# Nanobody substitutions against a gammaproteobacterial aldehyde-activating protein

The site on this aldehyde-activating protein from Gammaproteobacteria mixes acidic and basic side chains with aromatic rings and exposed backbone. A binder has to cover the nonpolar surfaces without leaving nearby polar groups stripped of water and unpaired.

All structures and effects on binding here are a model's predictions, not measurements.

Target sequence: MNYSSTCSCGKVAIKISLPKNIEEYEPRACDCDFCMARSLSYLSDSNGQLKVYHSSELEPFKQGSEQASFWQCSSCHDLVVVTCEIDNHTKGAINARMFEKQYNLKPAVSVSPKTLAPEEKLNRWNTVWLKVEFCD

Starting nanobody (VHH): EVQLVESGGGLVQPGGSLRLSCTTSTSDFSKYYLGWYRQAPGKQRELVASIGPAGYANYADSMKGRFTISRDNARNTVFLEMNNLTTEDTAVYYCNAKRRSAGSRLQDYWGQGTQVTVSS

Structure prediction before any mutation:
């Protein structure tokens, strides 16, 4: 199933392919201070794919263990996607807020990735995150 | 290779102010995403502030309103103005520069850090 959205100002566009209906997913809310302060939650599926268009409009930053990059729009500052690089692949999770106006998403469930060792965190992301391609 | 040199750290009393500077050796400074990170003893390194090529600043929530990041592209320098310092701000502060290499891949460069100590 294919879904599309943009950041608030429209400069960054995304297309996501999911094996299930998007409303069947439980968004995951990280319990770290950064994610809680911003009410962030994420959607992913290891059998899905995310394409990010006009990705040059995104600015990256790091948080926590710094294993992942957070990408926000340089104009409207919406957080769009979080990514990590595993071998020759980019894996990531999309900010659930990208779809909350269009769909009735399930309530987010709390997760605590900060309790995992760095290698365990990468292994989990590789098994649950989307394949991601930045398209310019 | 990019070299980053921090300066401006030191000892300051609670309530005091410091200005950190970081000068780079790159000719393409205006294309870099610049940041200040800090690491207190026994803690993970954390973002304090970042500033992109377009000048948009991003701050960790706990520093919002007390710290200001800025960049001077003519001098290849990024600054961190720190006000109303407390003992909890004691840490080594690191300058960081990021550049996109391909797609979502980033090249990271780090300075050696400058110590900030807040104590009476």
């Amino acid at each position: 199933m294919n879904y599309s959205s943009t950041c608030s100002c429209g400069k960054v566009a995304i297309k996501i392919s999911l094996p299930k209906n998007i409303e069947e997913y439980e968004p995951r809310a990280c319990d770290c201070d950064f994610c809680m302060a911003r009410s962030l939650s994420y959607l992913s599926d290891s059998n899905g794919q995310l394409k990010v268009y006009h990705s040059s409009e995104l600015e990256p930053f790091k948080q926590g263990s710094e294993q992942a990059s957070f990408w926000q729009c340089s104009s409207c500052h919406d957080l769009v996607v979080v990514t990590c690089e595993i071998d020759n692949h980019t894996k990531g999770a999309i900010n659930a807020r990208m779809f909350e106006k269009q769909y009735n998403l399930k309530p987010a469930v709390s997760v605590s990735p900060k309790t995992l060792a760095p290698e365990e965190k990468l292994n989990r992301w590789n098994t649950v995150w989307l394949k991601v391609e930045f398209c310019d | 290779e990019v070299q980053l040199v921090e300066s401006g750290g030191g000892l300051v009393q609670p309530g005091g102010s410091l200005r950190l500077s970081c000068t780079t050796s790159t000719s393409d400074f205006s294309k870099y995403y610049l940041g200040w990170y800090r690491q207190a003893p026994g803690k993970q390194r954390e973002l304090v502030a970042s500033i992109g090529p377009a000048g948009y600043a991003n701050y960790a929530d706990s520093m919002k309103g007390r710290f200001t990041i800025s960049r001077d592209n003519a001098r290849n320098t990024v600054f961190l103005e720190m006000n109303n310092l407390t003992t909890e701000d004691t840490a080594v502060y690191y300058c960081n520069a990021k550049r996109r290499s391909a797609g979502s891949r980033l090249q990271d460069y780090w300075g050696q850090g400058t110590q900030v100590t807040v104590s009476s």

Numbering is sequential along each chain and follows no antibody scheme. Every mutant is built on and compared with the baseline, the best design up to that point.

## Mutant 1: p.Pro53Ile + p.Ser104Gly

Relative to the baseline, p.Pro53Ile + p.Ser104Gly makes the predicted interaction much weaker. Pro53 in CDR2 has no consistent contact, whereas Ser104 in CDR3 hydrogen-bonds to target Glu85 and Thr90 and lies against target Phe134. Glycine has no hydroxyl to offer, and the mutant has no reliable docking position. The pair alone cannot show which substitution is responsible.

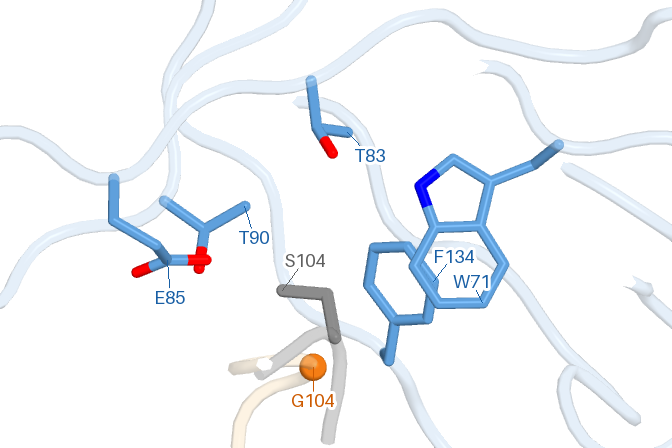
p.Ser104Gly near target Glu85, Thr90 and Phe134, with the old side chain in gray, the new residue in orange and the target in blue. Throughout, dashed lines are the polar contacts of just the one model drawn; only those that persist from model to model count as bonds in the text.

## Mutant 2: p.Tyr33Thr

The computed binding call for p.Tyr33Thr is a large loss. Tyr33 in CDR1 rests on Glu59 and Pro60 in a target strand. Threonine keeps a hydroxyl but probably lacks the reach and flat surface to cover them, and no dependable complex emerges.

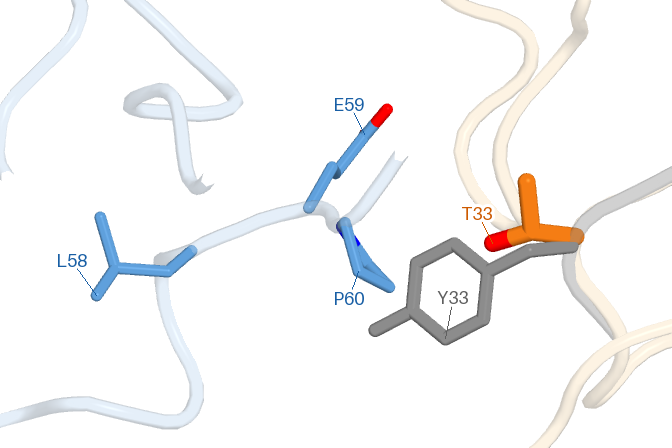
p.Tyr33Thr, overlaid on the baseline pose, beside target Glu59 and Pro60.

## Mutant 3: p.Lys98Asp + p.Arg100Val

Introduced into the binder, p.Lys98Asp + p.Arg100Val gives a predicted affinity that is severely compromised. In CDR3, Lys98 lies along target Lys62, while Arg100 packs against target Trp71 and hydrogen-bonds to target Ser55, including its backbone. Valine's side chain cannot donate such bonds. Aspartate might pair with Lys62, but the double mutant's placement is uncertain.

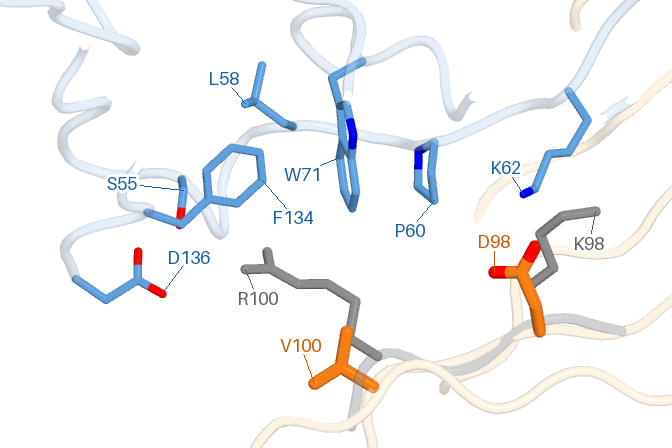
p.Lys98Asp + p.Arg100Val, overlaid on the baseline pose, near target Ser55, Lys62 and Trp71.

## Mutant 4: p.Tyr33Asp + p.Tyr56Phe

With p.Tyr33Asp + p.Tyr56Phe, the modelled interaction is far weaker. Aspartate removes the ring over target Pro60 and brings negative charge toward target Glu59. Phenylalanine keeps the CDR2 ring that meets target His77, losing only its hydroxyl. The mutant does not dock convincingly; mutant 2 makes position 33 the likelier cause.

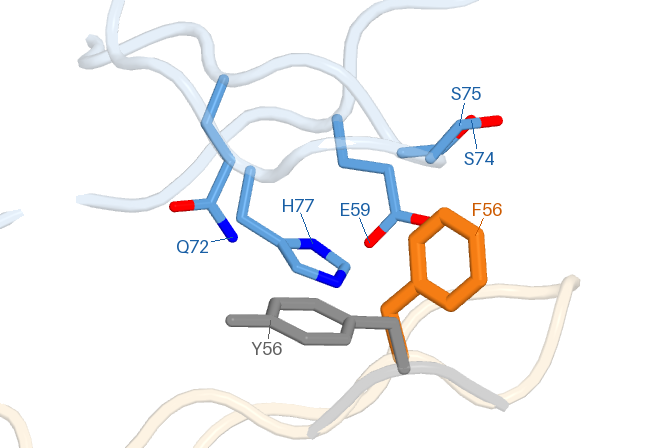
p.Tyr56Phe, overlaid on the baseline pose, near target Gln72 and His77.

## Mutant 5: p.Ser104Gly

For p.Ser104Gly alone, the predicted call is a heavy loss. The hydroxyl that bonds to target Glu85 and Thr90 is gone, and the complex is poorly defined. Glycine may also loosen CDR3. This substitution is enough to account for mutant 1.

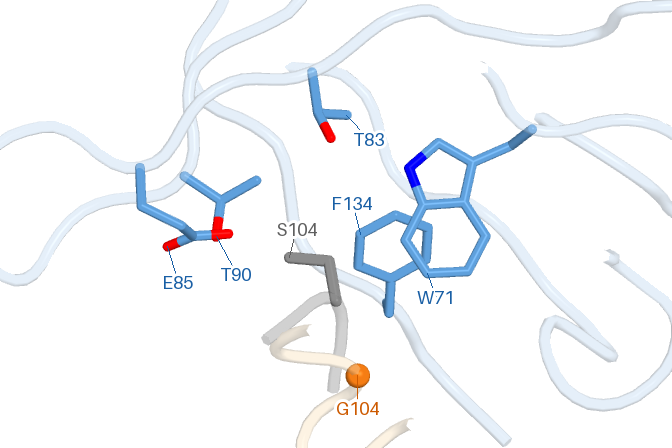
p.Ser104Gly beside target Glu85, Thr90 and Phe134.

## Mutant 6: p.Lys98Leu

Introducing p.Lys98Leu improves the predicted affinity. Leucine keeps the packing against target Lys62 and adds target Phe61. It plausibly helps by offering a nonpolar surface while removing a positive charge beside another. The gain comes even though binder Arg105 loses its salt bridge and packing with target Glu85, and binder Tyr37 leaves target Glu66. Leu98 enters the baseline.

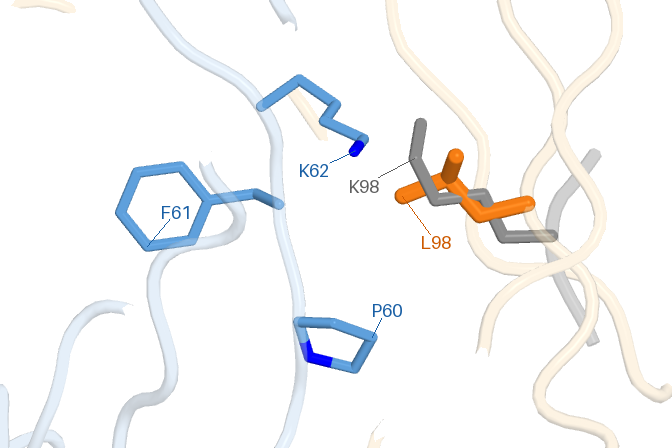
p.Lys98Leu beside target Phe61 and Lys62.

## Mutant 7: p.Ser50Asn

Relative to the new baseline, p.Ser50Asn leaves the modelled interaction about as strong as before. Serine and asparagine at this CDR2 position both only graze target Phe61, so the larger amide apparently finds nothing useful to do. Ser50 stays.

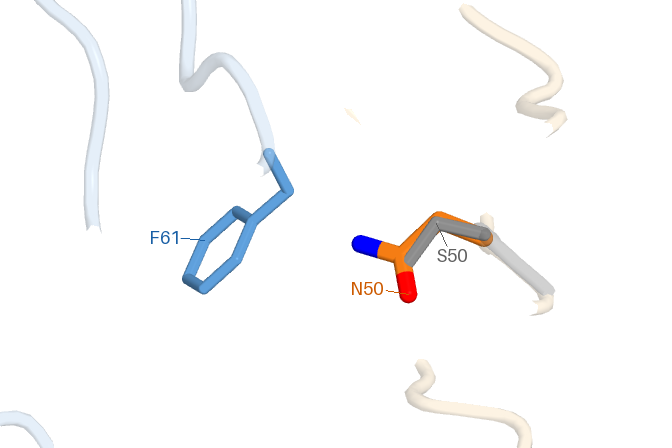
p.Ser50Asn near target Phe61.

## Mutant 8: p.Ser104Gly

On the Leu98 baseline, the computed call for p.Ser104Gly is a large loss. Serine's contacts with target Glu85, Thr90 and Phe134 again give way to an uncertain placement. Leu98 by itself does not make the serine dispensable.

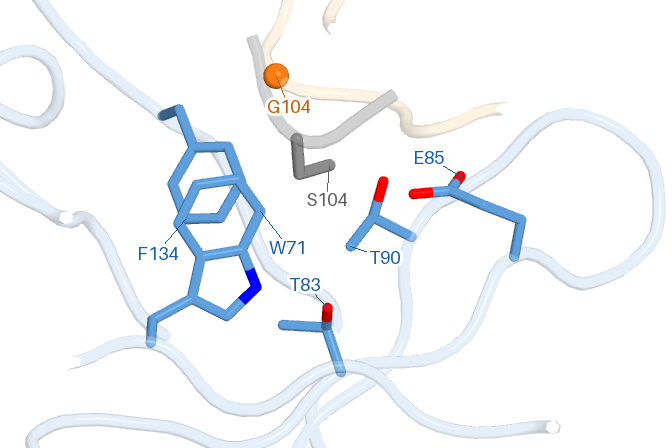
p.Ser104Gly near target Trp71, Glu85 and Phe134.

## Mutant 9: p.Leu98Gln + p.Arg100Gln

The pair p.Leu98Gln + p.Arg100Gln sharply compromises the expected affinity, and no trustworthy pose results. Gln98 puts a polar amide where leucine meets target Phe61 and Lys62. Gln100 is shorter than arginine and uncharged, so it may fail to span target Trp71, Ser55 and the Leu58 backbone, which Arg100 also bonds to in this baseline. Either substitution could be responsible.

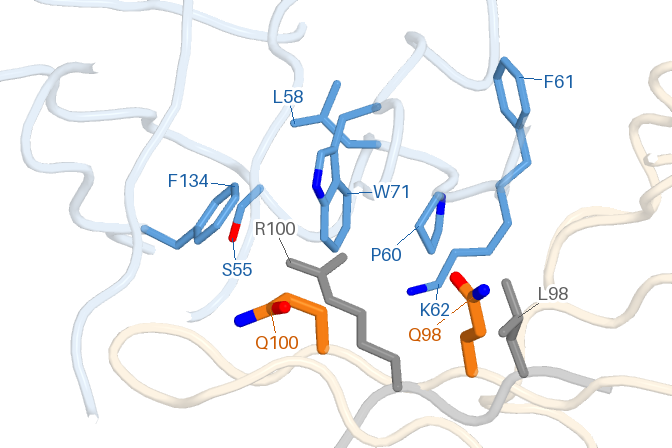
p.Leu98Gln + p.Arg100Gln near target Ser55, Leu58, Phe61, Lys62 and Trp71.

## Mutant 10: p.Pro53Ile + p.Ser104Gly

Relative to the Leu98 baseline, p.Pro53Ile + p.Ser104Gly makes the predicted interaction stronger. Ile53 brushes target Glu59, while Gly104 gives up serine's hydrogen bonds and only skims target Trp71, Glu85 and Phe134. Binder Arg100 also loses its bond to the side chain of target Ser55.

These contacts do not explain the gain. Replacing proline frees a backbone NH and may let CDR2 settle differently. Comparison with mutants 1 and 8 shows that, among these designs, Gly104 works only with both Leu98 and Ile53. Both new substitutions are carried forward.

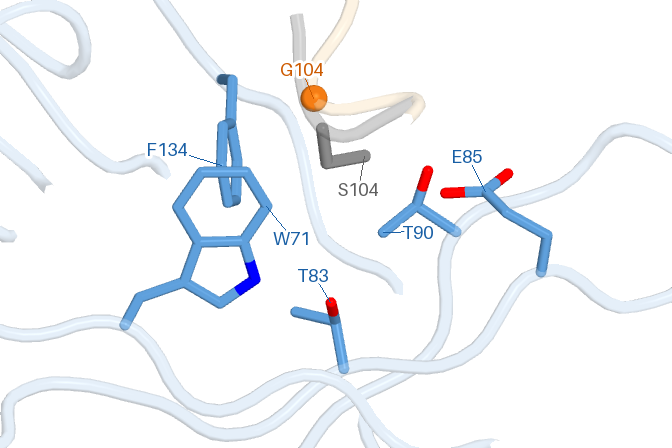
p.Ser104Gly beside target Trp71, Glu85 and Phe134.

## Mutant 11: p.Gly52Trp

The modelled binding call for p.Gly52Trp is a steep loss. Gly52 in CDR2 sits just within reach of target Glu59. An indole there probably crowds the interface or distorts the loop, and the mutant has no settled binding position.

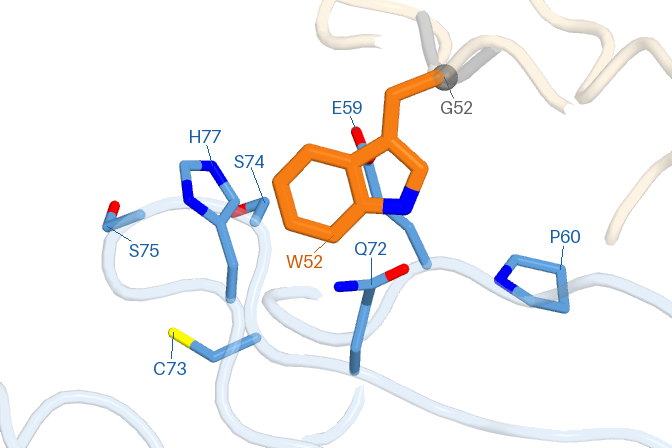
p.Gly52Trp, overlaid on the baseline pose, near target Glu59, Gln72 and His77.

## Mutant 12: p.Tyr33Leu + p.Gly103Ser

Together, p.Tyr33Leu + p.Gly103Ser gives a greatly compromised predicted affinity, with no reliable pose. Leucine is hydrophobic but lacks tyrosine's flat face for target Glu59 and Pro60. Gly103 in CDR3 lightly touches target Thr90 and Phe134, and serine could restrict the loop there. The effects are not separable, though every replacement of Tyr33 so far accompanies a loss.

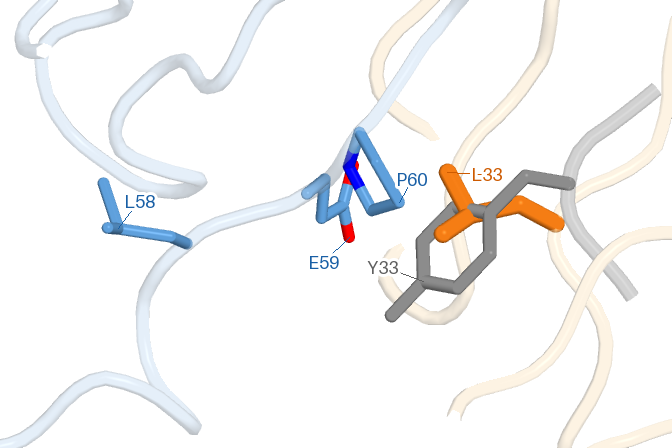
p.Tyr33Leu beside target Glu59 and Pro60.

## Mutant 13: p.Ala54Ser

Against the baseline, p.Ala54Ser strengthens the computed interaction. Ala54 in CDR2 makes only glancing contact with target Glu59, whereas serine hydrogen-bonds to it through both side chain and backbone. A small hydroxyl suits a carboxylate, supplying a donor with little added bulk. Binder Asn58 also gains packing against target Phe61. Ser54 joins the baseline.

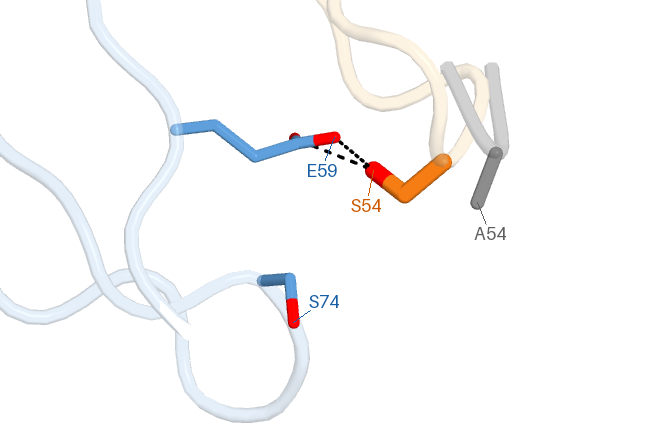
p.Ala54Ser near target Glu59 and Ser74.

## Mutant 14: p.Leu98Lys

The predicted call for the reversion p.Leu98Lys is a large loss. Leucine here packs against target Lys62; with lysine, the complex is no longer well defined. Charge repulsion may contribute. The starting design docks with Lys98, so the later substitutions seem to increase reliance on leucine, consistent with mutant 1.

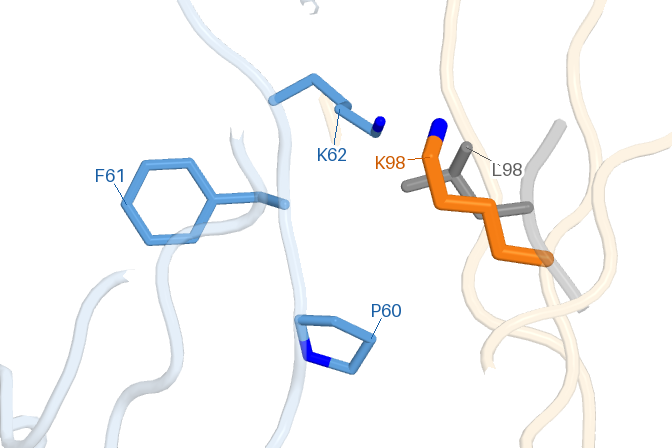
p.Leu98Lys beside target Phe61 and Lys62.

## Mutant 15: p.Leu106Phe

Introduced into the baseline, p.Leu106Phe markedly compromises the modelled affinity. Leu106 in CDR3 nestles against target Pro60 and Trp71. Phenylalanine keeps Trp71 and reaches target Lys62 and Ser69, but leaves Pro60. The mutant still docks, so the likely problem is shape: a rigid ring fits less well than branched leucine, despite touching more residues.

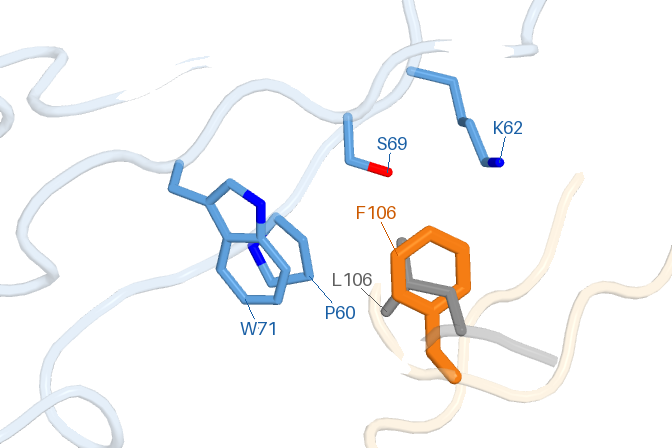
p.Leu106Phe among target Pro60, Lys62, Ser69 and Trp71.

## Mutant 16: p.Leu98Asp

With p.Leu98Asp, the predicted interaction is much weaker. Leucine's packing against target Lys62 is replaced by no dependable arrangement, although a salt bridge might seem available. Since both lysine and aspartate fare poorly on this baseline, the position appears to need nonpolar packing more than a complementary charge.

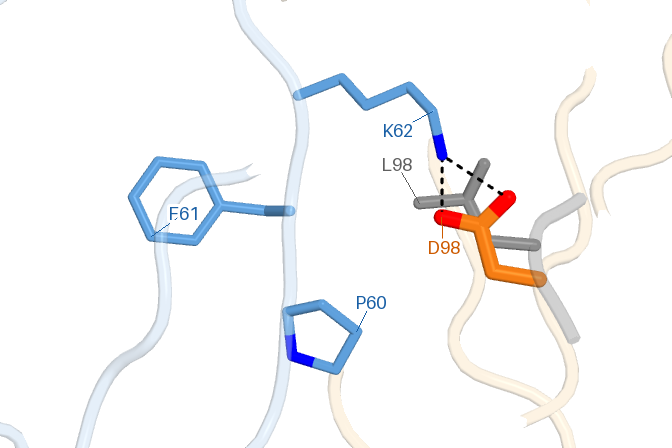
p.Leu98Asp beside target Phe61 and Lys62.

## The resulting design

The best design is mutant 13, carrying p.Pro53Ile + p.Ala54Ser + p.Lys98Leu + p.Ser104Gly. It is predicted to bind far better than the starting nanobody, with a confidently modelled interface.

Final sequence: EVQLVESGGGLVQPGGSLRLSCTTSTSDFSKYYLGWYRQAPGKQRELVASIGISGYANYADSMKGRFTISRDNARNTVFLEMNNLTTEDTAVYYCNALRRSAGGRLQDYWGQGTQVTVSS

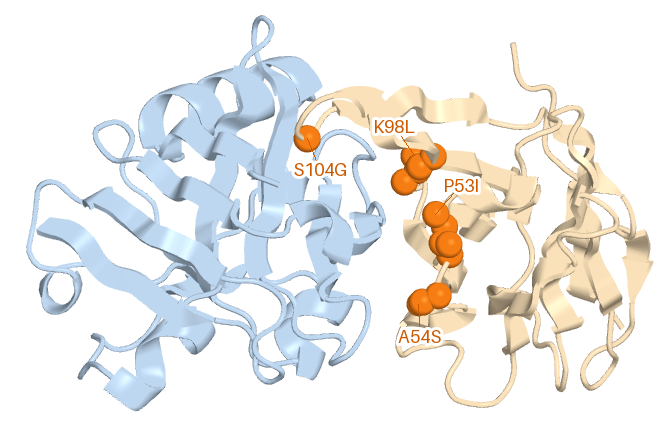
The whole final complex, with the target in pale blue, the binder in pale orange and side chains that differ from the start as orange spheres.

## What the target wants from a binder

The predictions favor close coverage of the target stretch from Glu59 to Lys62, together with Trp71. On the binder, that means the Tyr33 ring over Glu59 and Pro60, nonpolar Leu98 against Lys62, and branched Leu106 against Pro60 and Trp71. Target Glu59 suits a small donor such as binder Ser54 and also bonds with the backbone of binder Ile53. Binder Arg100 provides a long side chain that lies on Trp71 and bonds to the backbone of target Ser55 and Leu58, although it is never replaced alone.

Around this core, binder Arg45, Asp61 and Asp108 form modelled salt bridges with target Glu66, Arg38 and Lys62, respectively. No mutant tests their importance.

The predictions argue against charge at binder position 98, loss of the ring at 33, tryptophan at 52 and phenylalanine at 106. They support giving up the Ser104 hydroxyl only when Leu98 and Ile53 are both present, so a substitution's value here depends on the design that receives it.